The target is a SIMPL domain-containing protein from Megasphaera, possibly just one domain of it. The site spans strands bearing acidic, aromatic and aliphatic side chains, along with a neighbouring helix and several loops.

Target sequence: MGKFTIRGKASMNCTYDMVTLEIEFYKDGNTANTAMDAVLTQCESFLSYLDSQGVPIDQIAMEQDEVERHYDEDNEEYYYTASRKIVIRMSFDMPFINMILDHVRQQNYDIAIESSYKLSNEREIHDELIKQAVANSKHRAEAIAATVGKKIIGIKSVSMNNYSEDSIRYCDMLAPDSLRYEKPKSLDLSNQLAANSTTESESVDVEWIID

The starting design is a helical minibinder of 63 residues: MSRAKRKLIYFMRWLYVLWGLSKEELMEAFEMSEEELEAFAREYLPPGKVEEFMEAMRKYRAR

Co-folded model of the target and the binder:
């Protein structure tokens, strides 16, 4: 009775159907209260705009407010910065997202926006990929066993995430060159350049028993 | 860090996020004449931010 380990892999091309926008409002001020009041005024103005455009409040979450004191070396005095972060979860609708960005540009908000694309059925996709990865390992293991006149009789173990995914995820958002060289001057052109799909994958190590 | 420098970091992030300007394009702004810089700022920033940006840059350059 012998055994060996075969890595199985599977991948699937998926189209994003959800977007998460992380929006940070920021201001500074001479006191903590004035800085925070300015942030809240901006955020309330923006939320009022979203309401006017029909964004349900249950798609909007407040994650954190911060107030920090800083020393201004040039004027040798303290000042304060404040921020509020909100998160909006919505369907993947680039024209609507672009309309929001146009509004931001026009309204003189002190804002930073980060986006991430999501698959609403991500768990189901990965469950299917695991099944396919195990099937891939089995197919390969059967071929090997047959070559030496043996048959697969069972599984000793299955190990997932035994191989580390690349931990540089979304890869270097701090390396703007790849994103920037393709950035159009208009939001409509941005839609044409934005990736709306991803390849999802799973990998498993299966230890097979042969006889 | 100076307040002007901190404001410039926020402006560079704003330009990167909303207009997708590269780090190299943003760094070129530090080499522009005041007239070139104002034209650059007016291309990408709303009027209120243009003056704030120009003031921060003047303070930064005066160091």
């Amino acid at each position: 009775m012998g055994k060996f380990t075969i890595r199985g892999k599977a991948s699937m091309n998926c189209t994003y159907d959800m977007v998460t926008l992380e929006i940070e409002f920021y201001k500074d001020g001479n006191t903590a209260n004035t800085a925070m009041d300015a942030v809240l005024t901006q955020c309330e103005s923006f939320l009022s705009y979203l309401d006017s455009q029909g964004v349900p409040i249950d798609q909007i979450a407040m994650e954190q407010d911060e107030v920090e004191r800083h020393y201004d070396e040039d004027n040798e005095e303290y000042y304060y910065t404040a921020s509020r972060k909100i998160v909006i979860r919505m369907s993947f609708d680039m024209p609507f997202i672009n309309m929001i960005l146009d509004h931001v540009r026009q309204q003189n908000y002190d804002i930073a926006i980060e986006s991430s694309y999501k698959l609403s059925n991500e768990r189901e996709i990965h469950d299917e990929l695991i099944k396919q990865a195990v099937a891939n390992s089995k197919h390969r293991a059967e071929a090997i066993a047959a070559t030496v006149g043996k048959k697969i009789i069972g599984i000793k173990s299955v190990s997932m995430n035994n191989y580390s995914e690349d931990s540089i995820r979304y890869c270097d958002m701090l390396a703007p060159d790849s994103l920037r060289y393709e950035k159009p001057k208009s939001l409509d052109l941005s839609n044409q350049l934005a990736a709306n799909s991803t390849t999802e994958s799973e990998s498993v190590d299966v230890e097979w028993i042969i006889d | 860090m100076s307040r002007a420098k901190r404001k410039l970091i926020y402006f560079m992030r704003w330009l990167y996020v909303l207009w997708g300007l590269s780090k190299e394009e943003l760094m070129e702004a530090f080499e522009m004449s005041e007239e070139e810089l104002e034209a650059f700022a007016r291309e990408y920033l709303p009027p209120g931010k243009v003056e704030e940006f120009m003031e921060a840059m003047r303070k930064y350059r005066a160091r």

Every structure and binding outcome here comes from prediction, with nothing measured. Each step edits the template, meaning the best design so far. Target residues are always identified as such, and all others belong to the binder.

Q: Could you say whether R6Q/K7D is a favourable change for binding the target?

A: No, it is predicted to be unfavourable. In the template's first helix, Arg6 hydrogen-bonds to target His70 and lies against both that ring and target Tyr79, while Lys7 grazes target Asp28. The variant cannot be placed reliably on the target. Gln6 may cover the rings less well, or Asp7 may repel the nearby acid, but this step cannot separate the two.

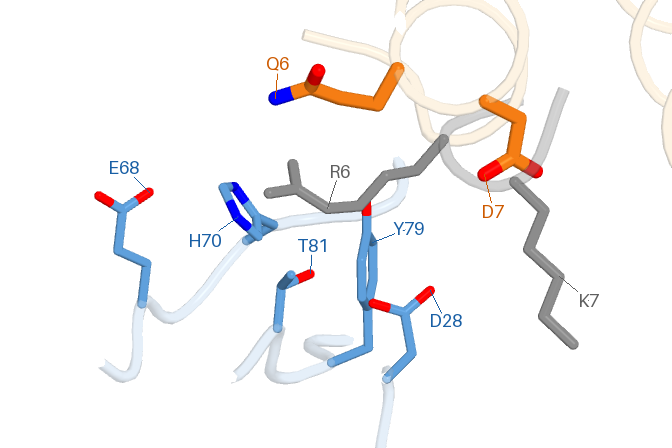
R6Q/K7D, with old side chains in gray, new ones in orange, and target Asp28, Glu68, His70, Tyr79 and Thr81 in blue. In every panel, a dashed line is a polar contact in that particular model; the text counts only contacts that most of the models share.

Q: Does R13S reduce how well the binder holds onto the target?

A: Yes, the predicted hold is reduced. Arg13, on the first helix, forms a salt bridge with target Glu24. Serine is short and uncharged, so losing that pairing is a likely cause, though the variant yields no dependable pose to inspect.

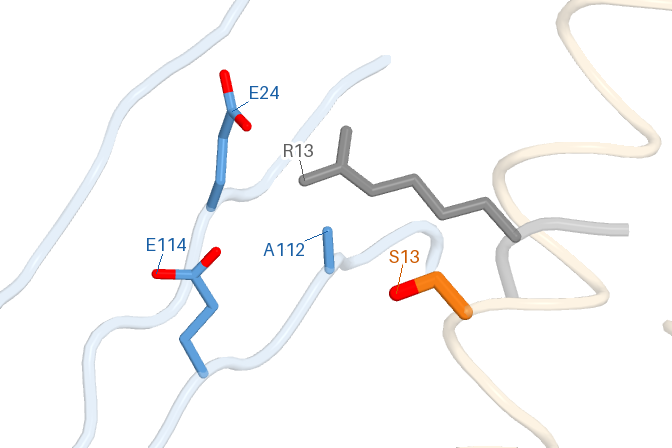
R13S beside target Glu24, Ala112 and Glu114.

Q: Does the G20D/K49W variant bind more tightly than the template?

A: No, modelled binding is weaker, and the placement is uncertain. Gly20, in a loop, only brushes target Lys183. Lys49, on the fourth helix, does more: it rests on target Asn108, hydrogen-bonds to the backbone of target Tyr109 and pairs with target Asp110. Tryptophan cannot supply that charge, although replacing a flexible glycine may also strain the loop.

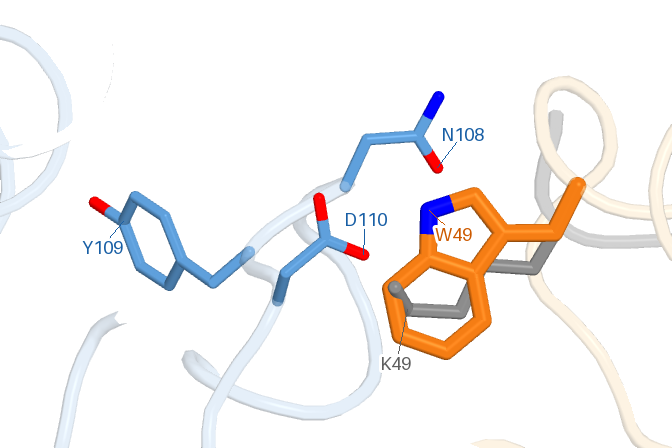
K49W beside target Asn108, Tyr109 and Asp110.

Q: Is R6E a gain or a loss for binding, in your view?

A: Seemingly a loss, by the prediction, with no trustworthy pose. Arg6 has now given way to both a neutral and an acidic residue, which suggests that its long, flat-tipped side chain particularly suits the rings of target His70 and Tyr79.

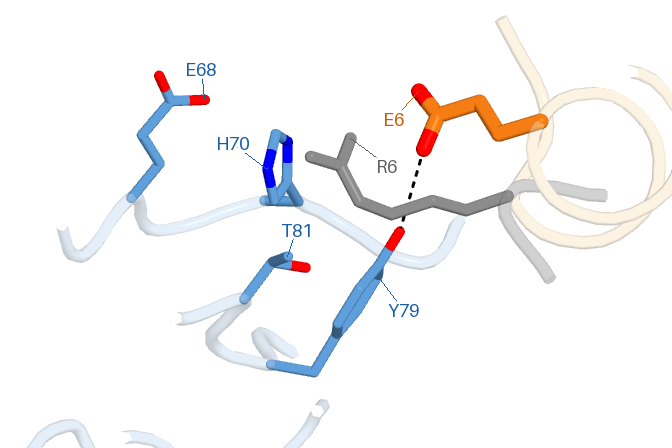
R6E near target Glu68, His70, Tyr79 and Thr81.

Q: Would dropping Y10R/W14Y mean missing a better binder?

A: Yes, keep it: predicted binding is far better, and it becomes the template. On the first helix, Arg10 lies against target Tyr26 as Tyr10 does, and adds a salt bridge to target Asp28. Tyr14 retains the contact with target Ile111 but gives up tryptophan's contact with target Arg105 and its hydrogen bond to the backbone of target Tyr109.

The binder shifts, with Arg3 gaining a salt bridge to target Asp72 and Arg6 losing its hydrogen bond to target His70. Better charge matching is a plausible explanation, but the credit belongs to the two edits together.

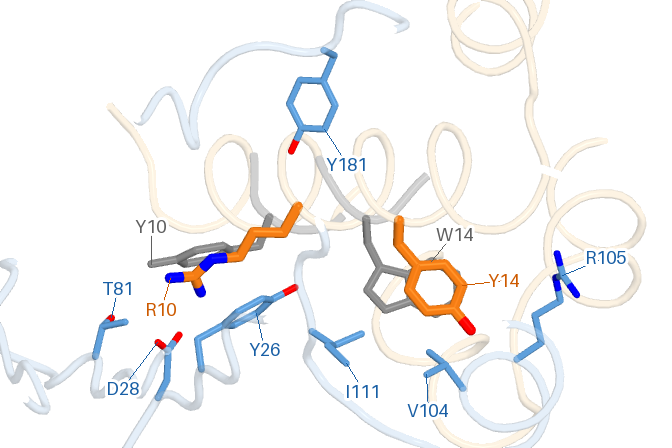
Y10R/W14Y among target Tyr26, Asp28, Arg105 and Ile111.

Q: Is L18V/L45F a favourable change for binding?

A: Yes, it is computed to be favourable, and both edits join the template. On the first helix, Val18 keeps leucine's contacts with target Val104 and Arg105 but loses target Leu101. In a loop, Phe45 just reaches target Asn108, whereas Leu45 has no lasting partner. As the binder resettles, Glu52 is no longer close to the like charge of target Asp110. That relief may help, since the edited residues' own contacts explain little.

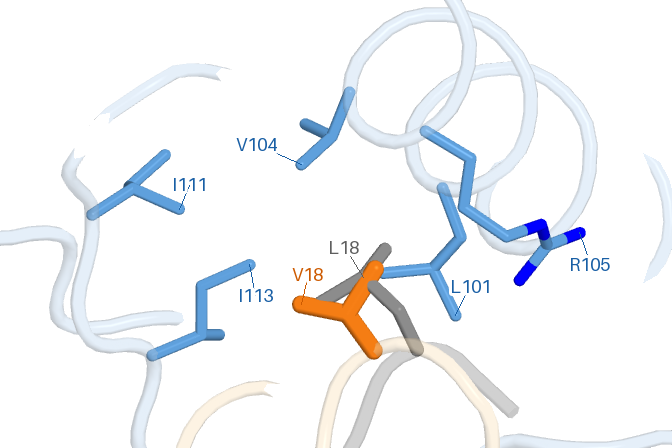
L18V among target Leu101, Val104, Arg105, Ile111 and Ile113.

Q: I hope you don't mind my asking, but does L26V loosen the binder's hold?

A: Yes, the modelled hold is greatly reduced. Leu26, on the second helix, only skims target Leu179, and Val26 makes no consistent contact. So small a difference hardly explains the result. Valine is a poorer helix former and may disturb the binder's own packing; the pose does move, returning Glu52 to the vicinity of target Asp110.

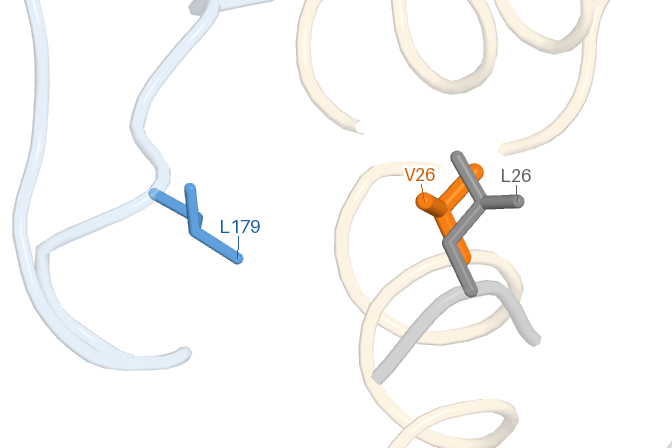
L26V beside target Leu179.

Q: Does the W19A variant bind more tightly than the template?

A: No, binding is expected to be weaker. Trp19, at the end of the first helix, lies against target Arg105, which alanine scarcely reaches in the shifted pose. An aromatic face is a good partner for arginine, and a methyl group probably cannot replace it.

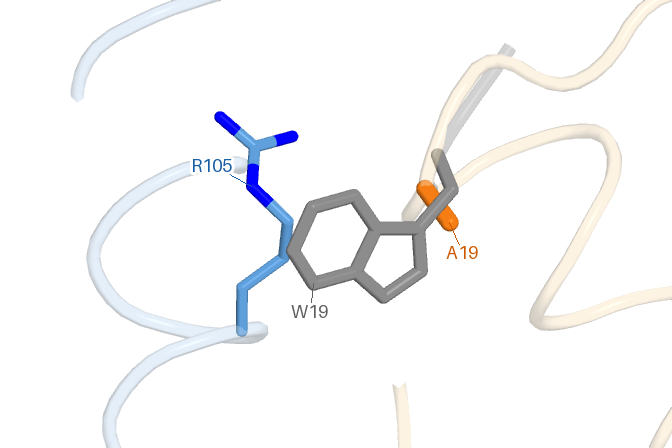
W19A beside target Arg105.

Q: Would you kindly tell me whether K5R/R10V is a gain or a loss?

A: Seemingly a large loss in predicted binding, with no reliable placement. Lys5, on the first helix, has no settled target contact, whereas Arg10 engages target Tyr26 and Asp28. Suspicion falls on Val10, which lacks both reach and charge, though neither edit is tested alone.

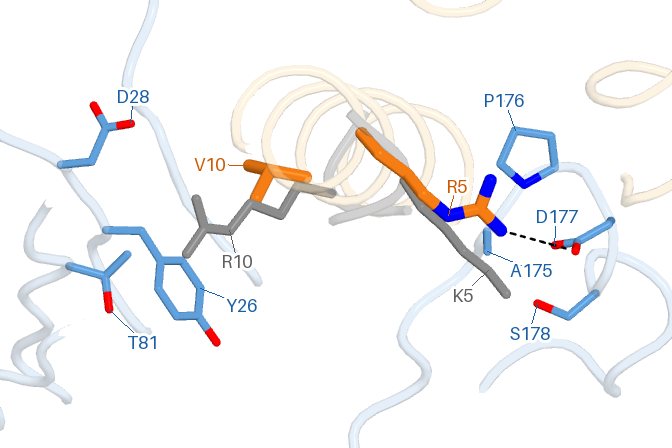
K5R/R10V with target Tyr26, Asp28, Thr81 and Ala175 through Ser178.

Q: Would leaving out V18S mean missing a better binder?

A: No, drop it: computed binding declines steeply. Val18 sits against target Val104 and Arg105, while Ser18 instead meets target Ile113 and hydrogen-bonds to its backbone. The binder moves, and Lys49 loses its hydrogen bonds to the target backbone. A new polar bond apparently cannot repay the loss of nonpolar contact with the target's helix.

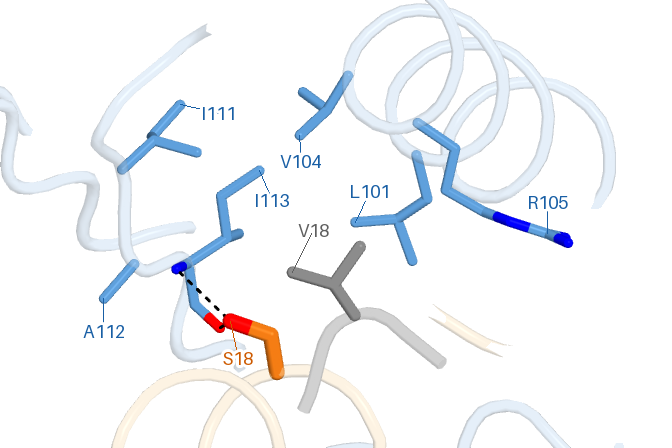
V18S among target Val104, Arg105, Ile111 and Ile113.

Q: Could you say whether V17T is favourable for binding?

A: Yes, the prediction is favourable, and this becomes the template. Val17, on the first helix, touches target Ile113 and Pro184. Threonine keeps the first contact and adds a hydrogen bond to that residue's backbone, probably because it combines valine's branched shape with a hydroxyl. Elsewhere, Arg13 regains its salt bridge to target Glu24 and Arg10 gains a backbone hydrogen bond with target Tyr26, though Val18 stops pressing against target Arg105.

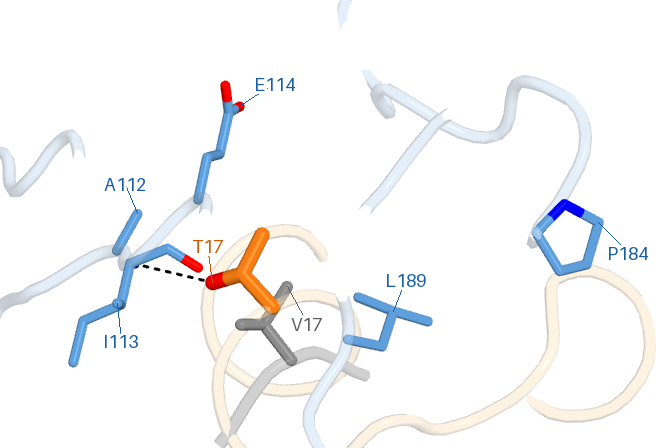
V17T near target Ala112, Ile113, Glu114, Pro184 and Leu189.

Q: Does W19D reduce how well the binder holds on?

A: Yes, the predicted hold is much reduced, and no convincing pose emerges. Aspartate might seem a natural partner for target Arg105, but like alanine it removes the broad ring that rests there. Together, the two edits suggest that surface matters more here than opposite charge.

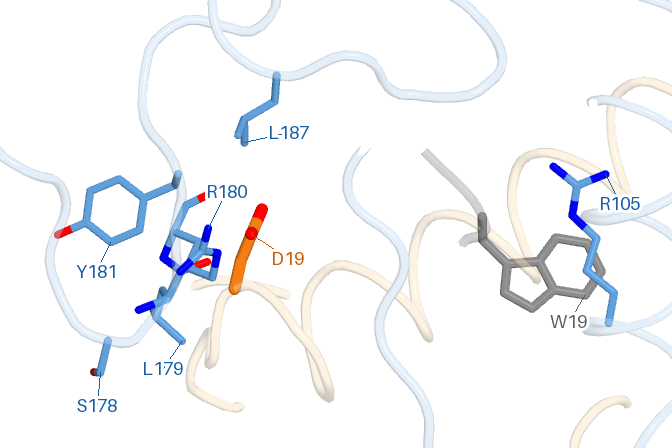
W19D laid onto the earlier design's pose, with target Arg105, Ser178 through Tyr181, and Leu187.

Q: Does the M27K variant bind more tightly than the template?

A: No, modelled binding is essentially unchanged, so the template stays. At this second-helix position, methionine and lysine both only graze target Leu179. The pose moves and Tyr16 loses contact with target Tyr181, at no evident cost.

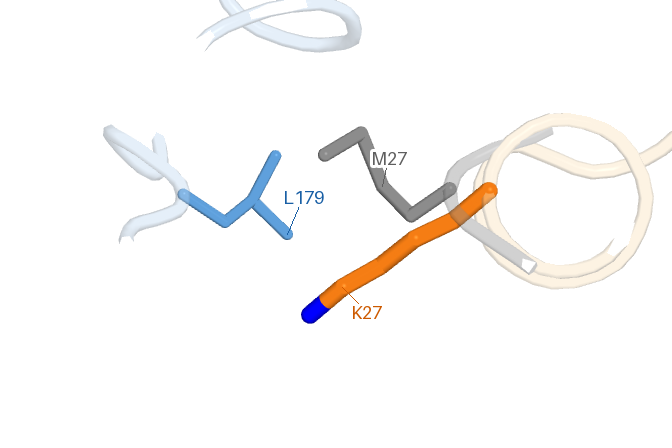
M27K beside target Leu179.

Q: In your view, is K23V/K49S a gain or a loss?

A: Seemingly a heavy loss, as computed. Lys23, on the second helix, lightly touches target Tyr181 and Glu182, while Lys49 engages target Asn108, Tyr109 and Asp110. Neither replacement keeps a stable contact, and the shifted binder loses the bridge between Arg3 and target Asp72. Removing Lys49 is the likelier cause, in line with G20D/K49W, but neither step isolates it.

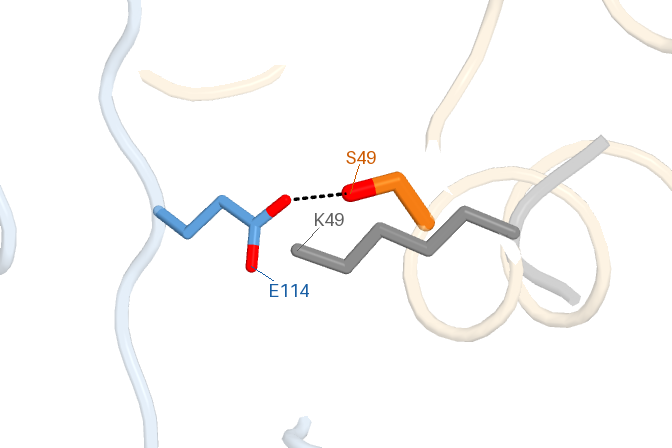
K49S, with the old binder laid onto the new pose and target Glu114 drawn.

Q: Would dropping K23Y mean missing a better binder?

A: No, it is predicted to bind about the same and is not carried forward. Tyr23 settles against target Tyr181 and Lys183, making fuller contact than lysine does. However, Tyr16 loses its own contact with target Tyr181, so the changes may cancel.

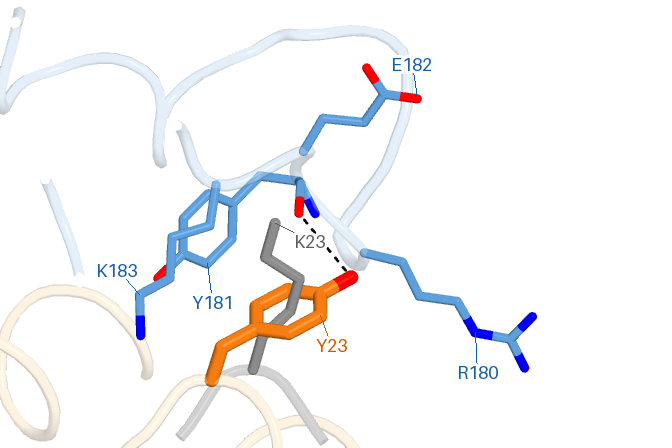
K23Y beside target Arg180, Tyr181, Glu182 and Lys183.

Q: Sorry to bother you, but is R3Y/R13N a favourable change?

A: No, it is strongly unfavourable in the prediction. Arg3, early in the first helix, forms salt bridges with target Asp28 and Asp72, as Arg13 does with target Glu24 and Glu114. Tyr3 still fits against its neighbours and hydrogen-bonds to target Asp28, while Asn13 merely brushes target Ala112. The pose shifts, and the likely lesson is that neutral contacts substitute poorly for charge pairing along these strands.

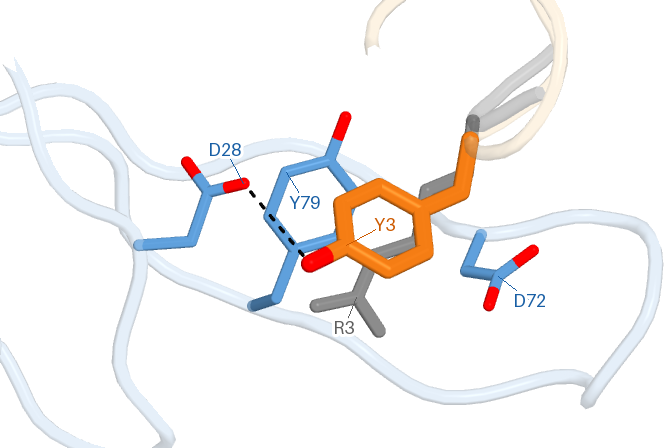
R3Y among target Asp28, Asp72 and Tyr79.

Q: Does Y14F/T17R reduce the binder's hold on the target?

A: Yes, the expected hold falls sharply. Phe14 keeps the contact with target Ile111 and adds target Val104. Arg17 trades threonine's hydrogen bond to the backbone of target Ile113 for a salt bridge with target Glu114. Meanwhile the binder shifts, breaking the bridges from Arg3 to target Asp72 and from Arg13 to target Glu24. Arginine may be too bulky here, though the missing tyrosine hydroxyl could also matter.

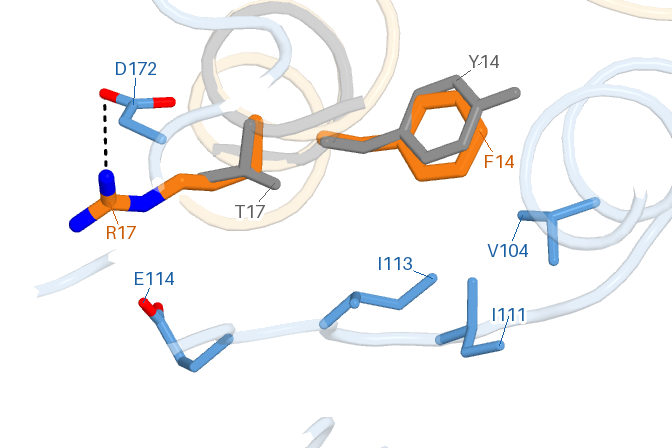
Y14F/T17R, with the old binder laid onto the new pose, near target Val104, Ile111, Ile113 and Glu114.

The best design carries Y10R/W14Y/V17T/L18V/L45F and is predicted to bind far better than the start, with a confidently modelled interface: MSRAKRKLIRFMRYLYTVWGLSKEELMEAFEMSEEELEAFAREYFPPGKVEEFMEAMRKYRAR

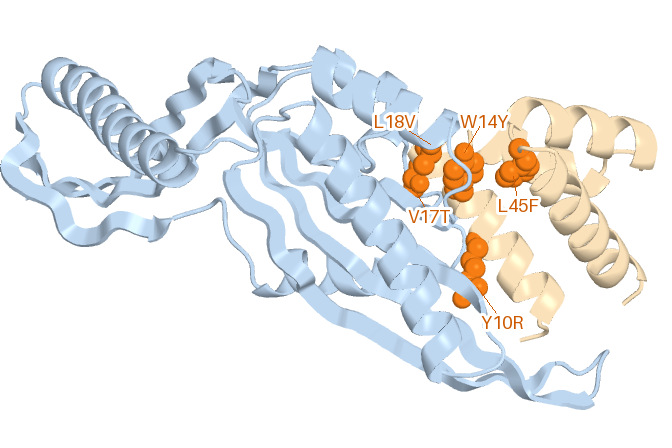
The final complex, with the target in pale blue, the binder in pale orange, and side chains that differ from the start as orange spheres.

The predictions favour a first helix that presents arginines to the target's acidic and aromatic strands. Arg3 pairs with target Asp28 and Asp72, Arg6 meets target His70 and Tyr79, Arg10 engages target Tyr26 and Asp28, and Arg13 pairs with target Glu24 and Glu114. From the fourth helix, Lys49 adds a bridge to target Asp110.

Toward the end of the first helix, they favour close fit: Tyr14 against target Ile111, a compact hydrogen-bonding Thr17 at target Ile113, a nonpolar Val18 against target Val104, and a broad aromatic Trp19 on target Arg105. Positions 23 and 27 tolerate the single edits tried, without benefit. The predictions argue against stripping the interface's positive charges, putting serine at 18, or shrinking Trp19 or Leu26, and they give little reason to add a contact that displaces established ones.